The target is an Hpt domain-containing protein from Noviherbaspirillum.

Target sequence: MTPPPVYRCCQPGLLFDAVDRDAVIFLDLAQVFHQETIARFDDIVRASAAGAFADMGYEAHSLKGTVGAVGATGLVQLLRDIETAGLEQRRPCTAEQLAQLQQQLQAARDDMAAFVATLQQPD

Starting binder sequence: SDEGLTAEERRERRRGRPTTREDLREAMRRLREAMRRGDIEEIAEAIDDVLFAALALSHEEDLAREAYRLAKLALEQLERLEREAQ

A model of the two together, with the target as the first chain:
């Protein structure tokens, strides 16, 4: 018996349960998650640098929903802070916030990839 | 409305604004229409649109679950259509 992966940032099983443990739909969702966490991070960086703080906050809001689907509570809190900075405070992300966001999004993508690997192993 | 737009153009129009319940319902409507037409490419694109919106709206648990169920049916249809095209 192979020991289960250690998930560092999120709980992919929450999304798997939400799709009634259907591996086919989950694999499609994992690809969407991968693409969204890259694209929306890039959009947050771009909006922050351009002073488009409303856009920054709306991108953070949407990404917060996406990472919430996999129970990434640390990411949810970070994205709520970025959303508030954009929509309420009209301030850019700090360099520290962006570094933490990038690192935690990568960790969540790694967790999702590890979960996908368990679905593709015969035993 | 988004009539006549590609999936990429629809995403571009939504950049910088929140994903709404209406966005997801419209994506689901478009998916059901694609399923009725039976067009492989249209169904595949419409599934992706639904999944993008449903993930962003994960806190809307009932609506997101409804969207996932529709996407599952659409994927099953897509698989059958692709097999038949061989």
């Amino acid at each position: 018996m192979t020991p289960p992966p250690v998930y560092r940032c999120c709980q992919p099983g929450l999304l798997f349960d939400a799709v009634d443990r259907d591996a086919v739909i989950f694999l499609d969702l994992a690809q969407v998650f991968h693409q969204e966490t890259i694209a929306r991070f890039d959009d947050i960086v771009r909006a922050s640098a351009a002073g488009a703080f409303a856009d920054m906050g709306y991108e953070a809001h949407s990404l917060k929903g996406t990472v919430g689907a996999v129970g990434a509570t640390g990411l949810v809190q970070l994205l709520r802070d970025i959303e508030t900075a954009g929509l309420e405070q009209r301030r850019p992300c700090t360099a520290e916030q962006l570094a933490q966001l990038q690192q935690q999004l990568q960790a969540a993508r790694d967790d999702m990839a590890a979960f996908v690997a368990t679905l593709q192993q015969p035993d | 409305s988004d009539e006549g737009l590609t999936a990429e153009e629809r995403r571009e129009r939504r950049r910088g604004r929140p994903t709404t319940r209406e966005d997801l319902r419209e994506a689901m409507r478009r998916l059901r229409e694609a399923m009725r037409r039976g067009d492989i490419e249209e169904i595949a694109e419409a599934i992706d649109d639904v999944l993008f919106a449903a993930l962003a709206l994960s806190h809307e648990e009932d609506l997101a679950r409804e969207a996932y169920r529709l996407a599952k049916l659409a994927l099953e249809q897509l698989e059958r259509l692709e097999r038949e095209a061989q």

Every structure and binding outcome here is a prediction drawn from a modelled interface, not a measurement.

## Variant 1: A56G

With A56G in binder helix 3, predicted affinity decreases sharply against the starting design, which remains the incumbent, or best design so far. Alanine and glycine both just graze target S62, G65 and T66, but nearby binder L51 loses target I25 and V32, and binder L55 loses target L29. Glycine favors helices less than alanine does, so it may loosen the segment that presents these leucines.

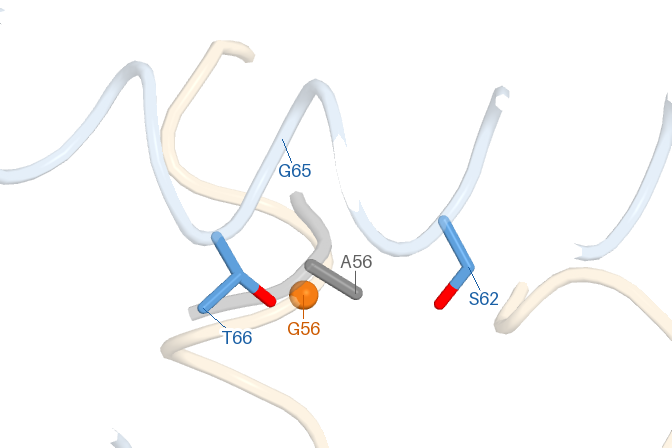
A56G beside target S62, G65 and T66, with the old side chain gray, the new one orange and target residues blue. Here and below, any dashes link polar atoms that lie close in one sampled model; a bond that most other predictions lack is treated as absent in the text.

## Variant 2: Y68I and L75M

Pairing Y68I with L75M in helix 4 produces a large decrease in predicted affinity. Binder Y68 covers target L15, V19 and L29, whereas isoleucine reaches only V19. Methionine keeps position 75 against target I25 and adds D28, while binder L51 and L55 lose contacts. Removing the broad ring is a plausible cause, though neither mutation is tested alone.

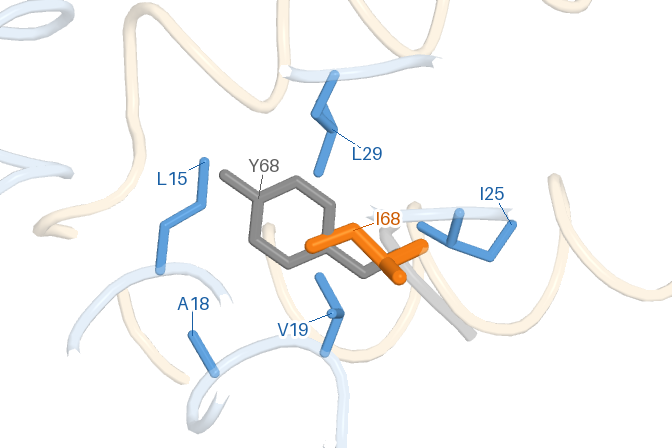
Y68I with target L15, A18, V19, I25 and L29.

## Variant 3: K72Y

Predicted affinity decreases steeply with K72Y, also in helix 4. The lysine forms a salt bridge with D22 in a target loop. Tyrosine still lies against D22 and reaches target I25, but it carries no charge. The added packing apparently cannot replace the ion pair.

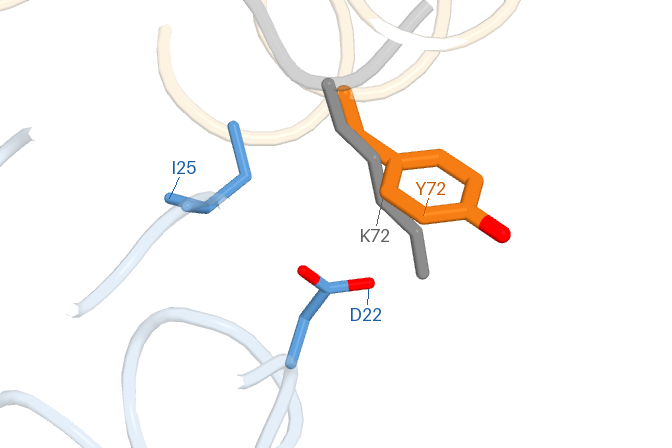
K72Y with target D22 and I25.

## Variant 4: A56L

A56L decreases predicted affinity. Like alanine, leucine only skims target S62, G65 and T66, now brushing target R40 too. Next door, binder L55 loses its backbone hydrogen bond to target T66. Since both a smaller and a larger residue fare worse, alanine may offer the right mix of helix stability and close approach.

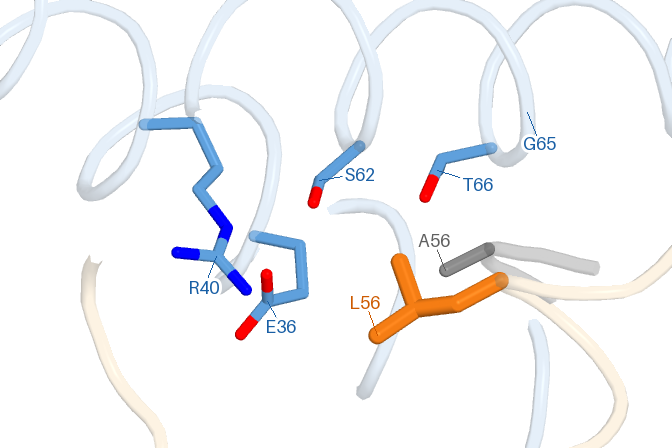
A56L with target E36, R40, S62, G65 and T66.

## Variant 5: L51F and A56H

Combining L51F and A56H in helix 3 decreases predicted affinity greatly. In the incumbent, binder L51 rests against target I25, D28, L29 and V32, and A56 lies near target T66. The variant cannot be placed reliably, so its contacts are unknown. Either ring could crowd the interface.

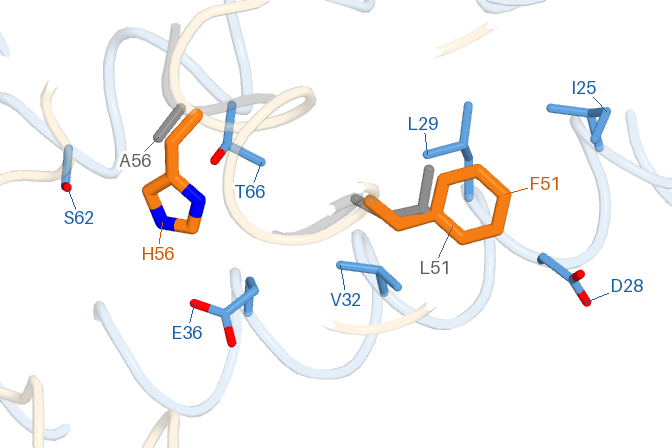
L51F and A56H with target I25, D28, L29, V32, E36, S62 and T66.

## Variant 6: A53L

With A53L in helix 3, predicted affinity increases, and this variant becomes the incumbent. Neither alanine nor leucine keeps a consistent contact with the target. Binder Y68 gains target A18 and binder L51 loses target V32, but the same shifts accompany the decreases in variants 3 and 4. The contacts therefore do not explain the gain, which may come from better packing within the binder.

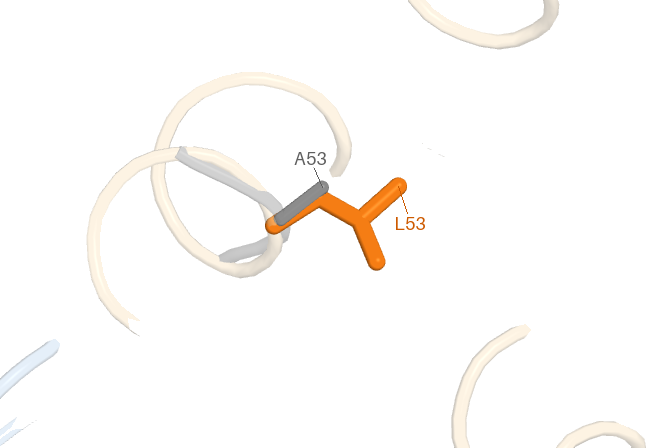
A53L, with no target residue close enough to draw.

## Variant 7: P18H

The loop mutation P18H leaves predicted affinity about the same, so the A53L incumbent stays. Proline lies against target Y58, and histidine keeps that contact while adding target H61. Touching more of the target does not necessarily improve a design.

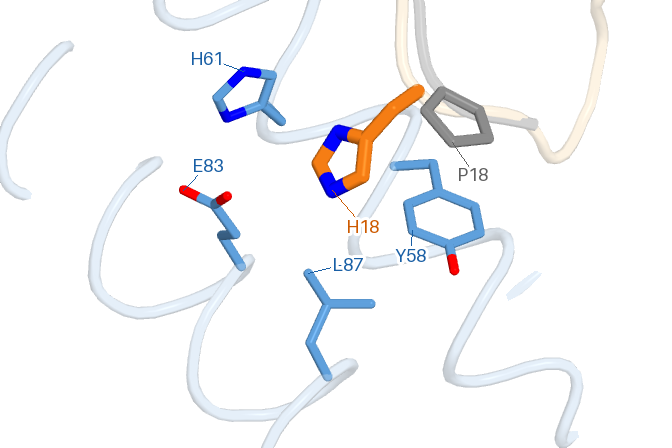
P18H with target Y58, H61, E83 and L87.

## Variant 8: L55Y and K72F

A large decrease in predicted affinity follows L55Y with K72F. Binder L55 normally nestles among target L15, L29, V32, F33 and T66, and hydrogen-bonds to T66 backbone to backbone. Here the binder docks differently: Y55 has no lasting target contact, and F72 lies against target G65 and T66, giving up the D22 salt bridge. Disturbing both a hydrophobic anchor and a charge pair may be more than the original pose can bear.

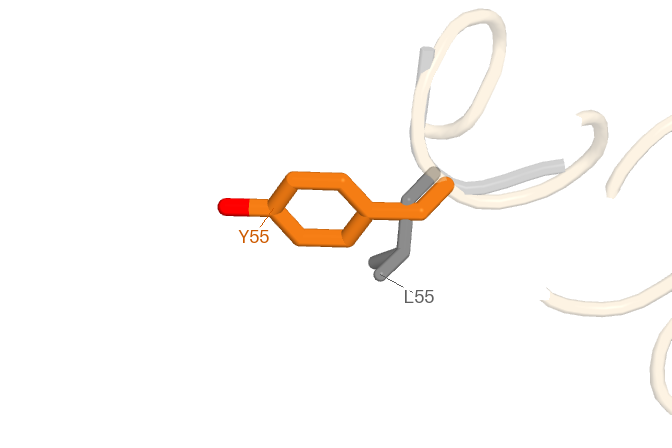
L55Y, with the old binder laid onto the new pose and no target residue close enough to draw.

## Variant 9: R11K and L75Y

Predicted affinity hardly moves with R11K in helix 1 and L75Y in helix 4, and neither is kept. Lysine does not maintain the arginine's salt bridge to target E36. Tyrosine retains the leucine's contact with target I25, adds V24 and hydrogen-bonds to D28, while binder L51, Y68 and K72 lose some packing. The gains and losses may cancel.

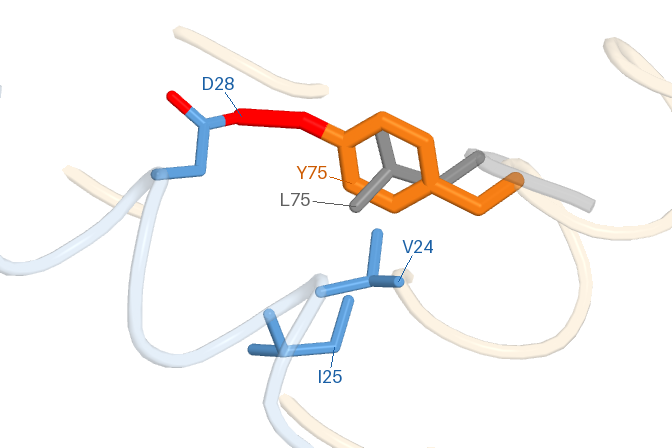
L75Y with target V24, I25 and D28.

## Variant 10: L55I and R69F

When L55I joins R69F, predicted affinity decreases sharply. The incumbent's L55 fills the hydrophobic site around target L29, while its R69, in helix 4, only brushes target D20. No dependable binding arrangement emerges for the variant. Isoleucine branches closer to the backbone than leucine and may fit the site poorly, although R69F could also contribute.

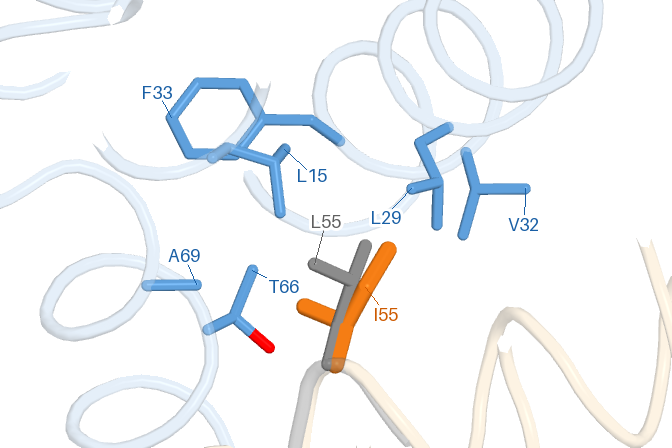
L55I, with the variant laid onto the earlier design's pose, among target L15, L29, V32, F33, T66 and A69.

## Variant 11: F52Q and L55F

F52Q and L55F together decrease predicted affinity. Glutamine keeps position 52 against target E36 and adds a hydrogen bond to it. F55 retains the leucine's contacts and extends to target A69, while binder Y68 loses target A18. The richer contacts at the mutated positions do not account for the decrease, and the two effects cannot be separated.

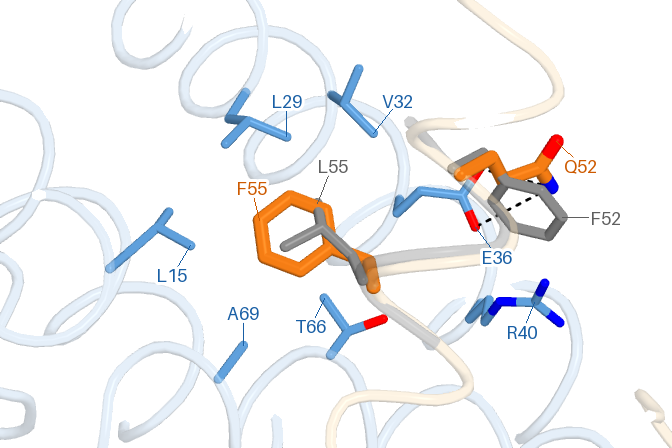
L55F and F52Q with target L15, L29, V32, E36, R40, T66 and A69.

## Variant 12: P18A and L55F

For P18A with L55F, the decrease in predicted affinity is large. Alanine preserves the proline's contact with target Y58. F55 reaches further than leucine, to target A69 and V70, but the backbone hydrogen bond to T66 disappears. Binder L51, R65 and Y68 also lose packing. The ring may prop the surfaces apart, and losing proline may loosen the loop.

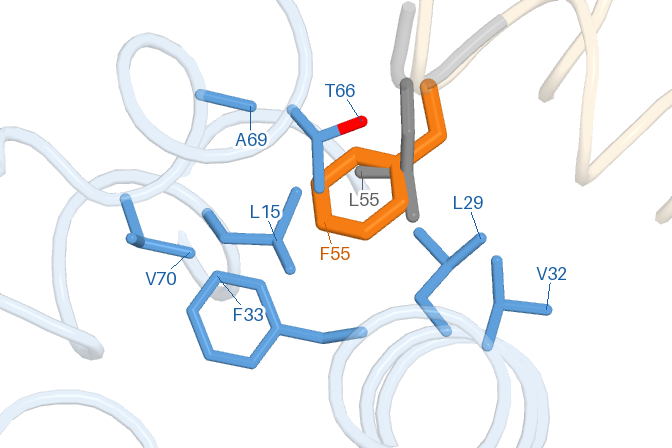
L55F with target L15, L29, V32, F33, T66, A69 and V70.

## Variant 13: R69Y and A71S

R69Y and A71S in helix 4 make little difference to predicted affinity and are not carried forward. Tyrosine gives up the arginine's glancing contact with target D20, and serine, like alanine, only skims target I25. These peripheral positions seem to tolerate this pair of changes.

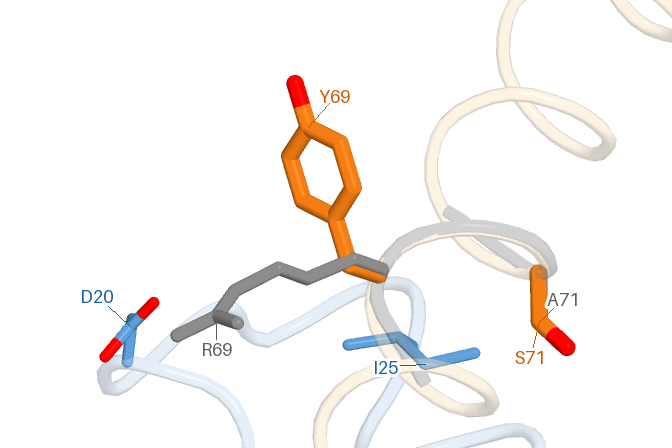
A71S and R69Y with target D20 and I25.

## Variant 14: L55F and R65K

Predicted affinity decreases greatly with L55F and R65K. F55 adds target A69 but loses the T66 backbone hydrogen bond. In helix 4, R65 lies against target A18, hydrogen-bonds to its backbone and forms a salt bridge with target D20. The shorter lysine sustains none of this. L55F is never tested alone, but it fares worse with every partner, suggesting that its site prefers leucine.

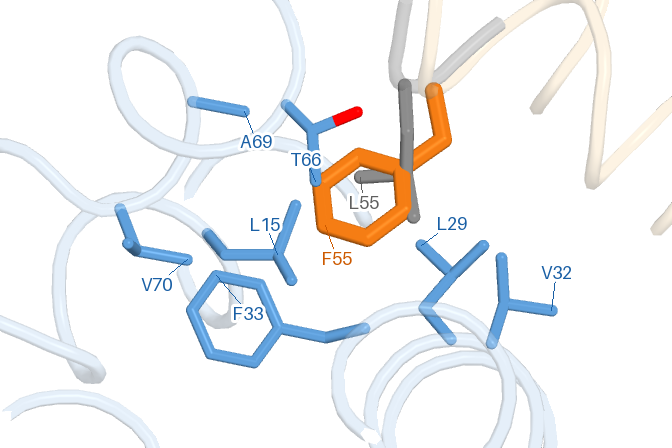
L55F among target L15, L29, V32, F33, T66, A69 and V70.

## Variant 15: A56L and Y68K

A56L combined with Y68K brings a steep decrease in predicted affinity. The incumbent's A56 sits lightly by target T66, and its Y68 covers target L15, A18, V19 and L29. The variant's placement is too uncertain to assign contacts. A56L was already unfavorable in the starting design, and putting a charge on this hydrophobic patch probably adds to the cost.

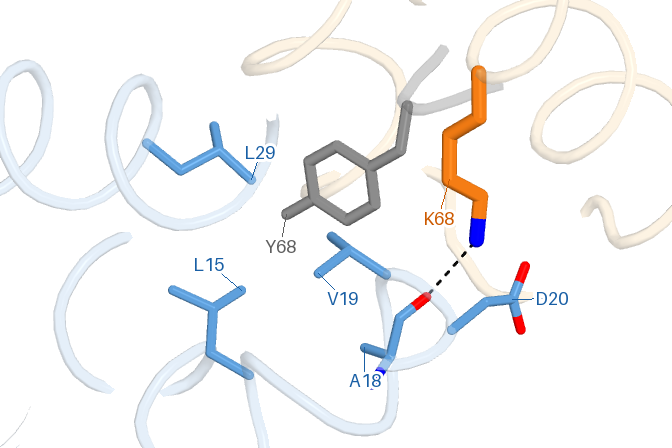
Y68K with target L15, A18, V19, D20 and L29.

## Variant 16: I40R and F52Y

Predicted affinity increases with I40R and F52Y in helix 3, and both join A53L in the new incumbent. Binder position 40 makes no persistent target contact before or after. Tyrosine lies against target E36 as phenylalanine did, and binder L51 regains target V32. A ring with a polar tip may suit this acidic edge, and arginine may complement the target's overall negative charge, but neither mutation can be credited alone.

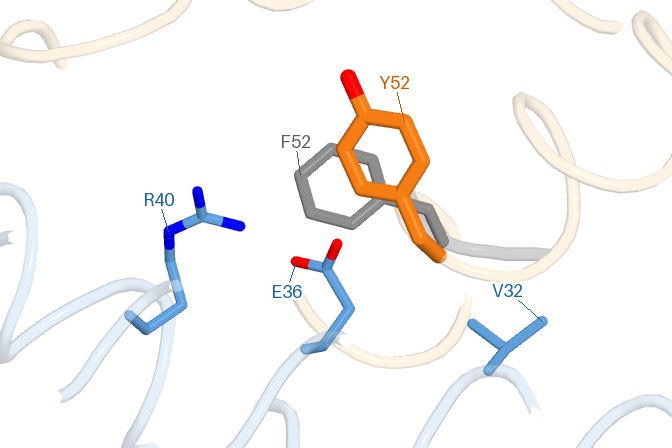
F52Y with target V32, E36 and R40.

## Variant 17: R15V and S58I

Two loop mutations, R15V and S58I, decrease predicted affinity sharply. Valine only grazes target D55, losing the arginine's salt bridge to target D43, though it also removes a like charge near target R46. Isoleucine keeps the serine's contact with target A69 and adds A18, but cannot reproduce its hydrogen bond to the G65 backbone. Binder L55 also loses its bond to target T66. The lost polar links probably outweigh the new packing.

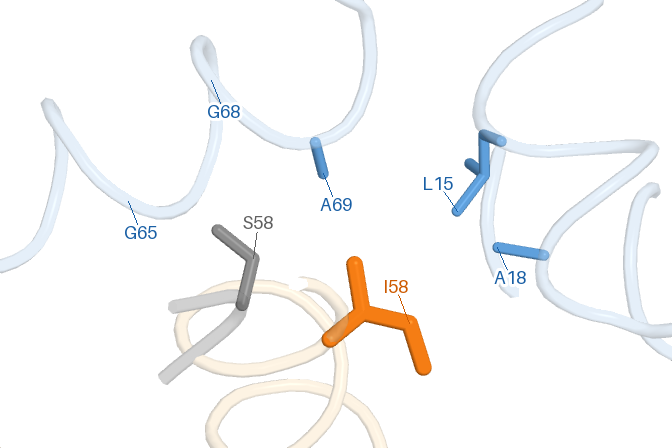
S58I with target L15, A18, G65, G68 and A69.

## What the target wants

The best design is variant 16, carrying I40R, F52Y and A53L. Its interface is modelled with confidence, and its predicted affinity is far higher than the starting design's.

Final binder sequence: SDEGLTAEERRERRRGRPTTREDLREAMRRLREAMRRGDREEIAEAIDDVLYLALALSHEEDLAREAYRLAKLALEQLERLEREAQ

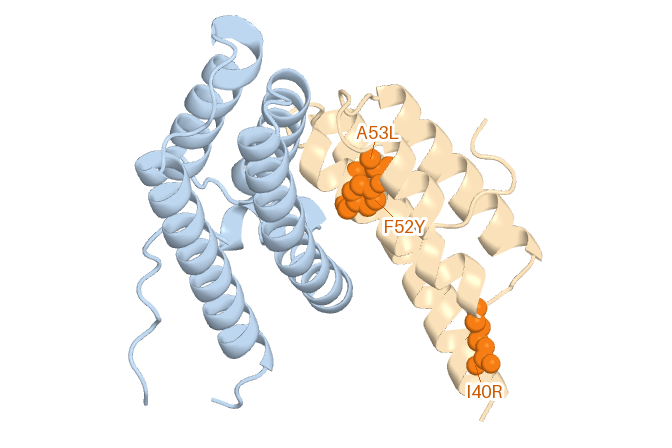
The final complex, with the target pale blue, the binder pale orange and the side chains that differ from the start as orange spheres.

The predictions favor a hydrophobic center built from binder L51, L55 and Y68. L51 covers target I25, L29 and V32. L55 fits among target L15, L29, V32 and F33 while its backbone bonds to T66, and Y68 spreads a broad ring across target L15, A18, V19 and L29. Every variant altering one of these positions fares worse, though each includes a second mutation. Beside this center, binder position 56 is best left as alanine.

Around the rim, the predictions favor keeping polar partners: binder K72 for target D22 and, on the evidence of paired mutations, binder R15 for target D43, S58 for the target G65 backbone and R65 for target D20. The favored design also has tyrosine at binder position 52, against target E36, with arginine at 40 and leucine at 53 away from direct contact. Binder positions 18, 69, 71 and 75 accept some substitutions with little change.

The changes to avoid, by these predictions, are extra bulk or altered branching at binder position 55, glycine or a large residue at 56, loss of the ring at 68, and trading a salt bridge or hydrogen bond at the rim for hydrophobic contact alone.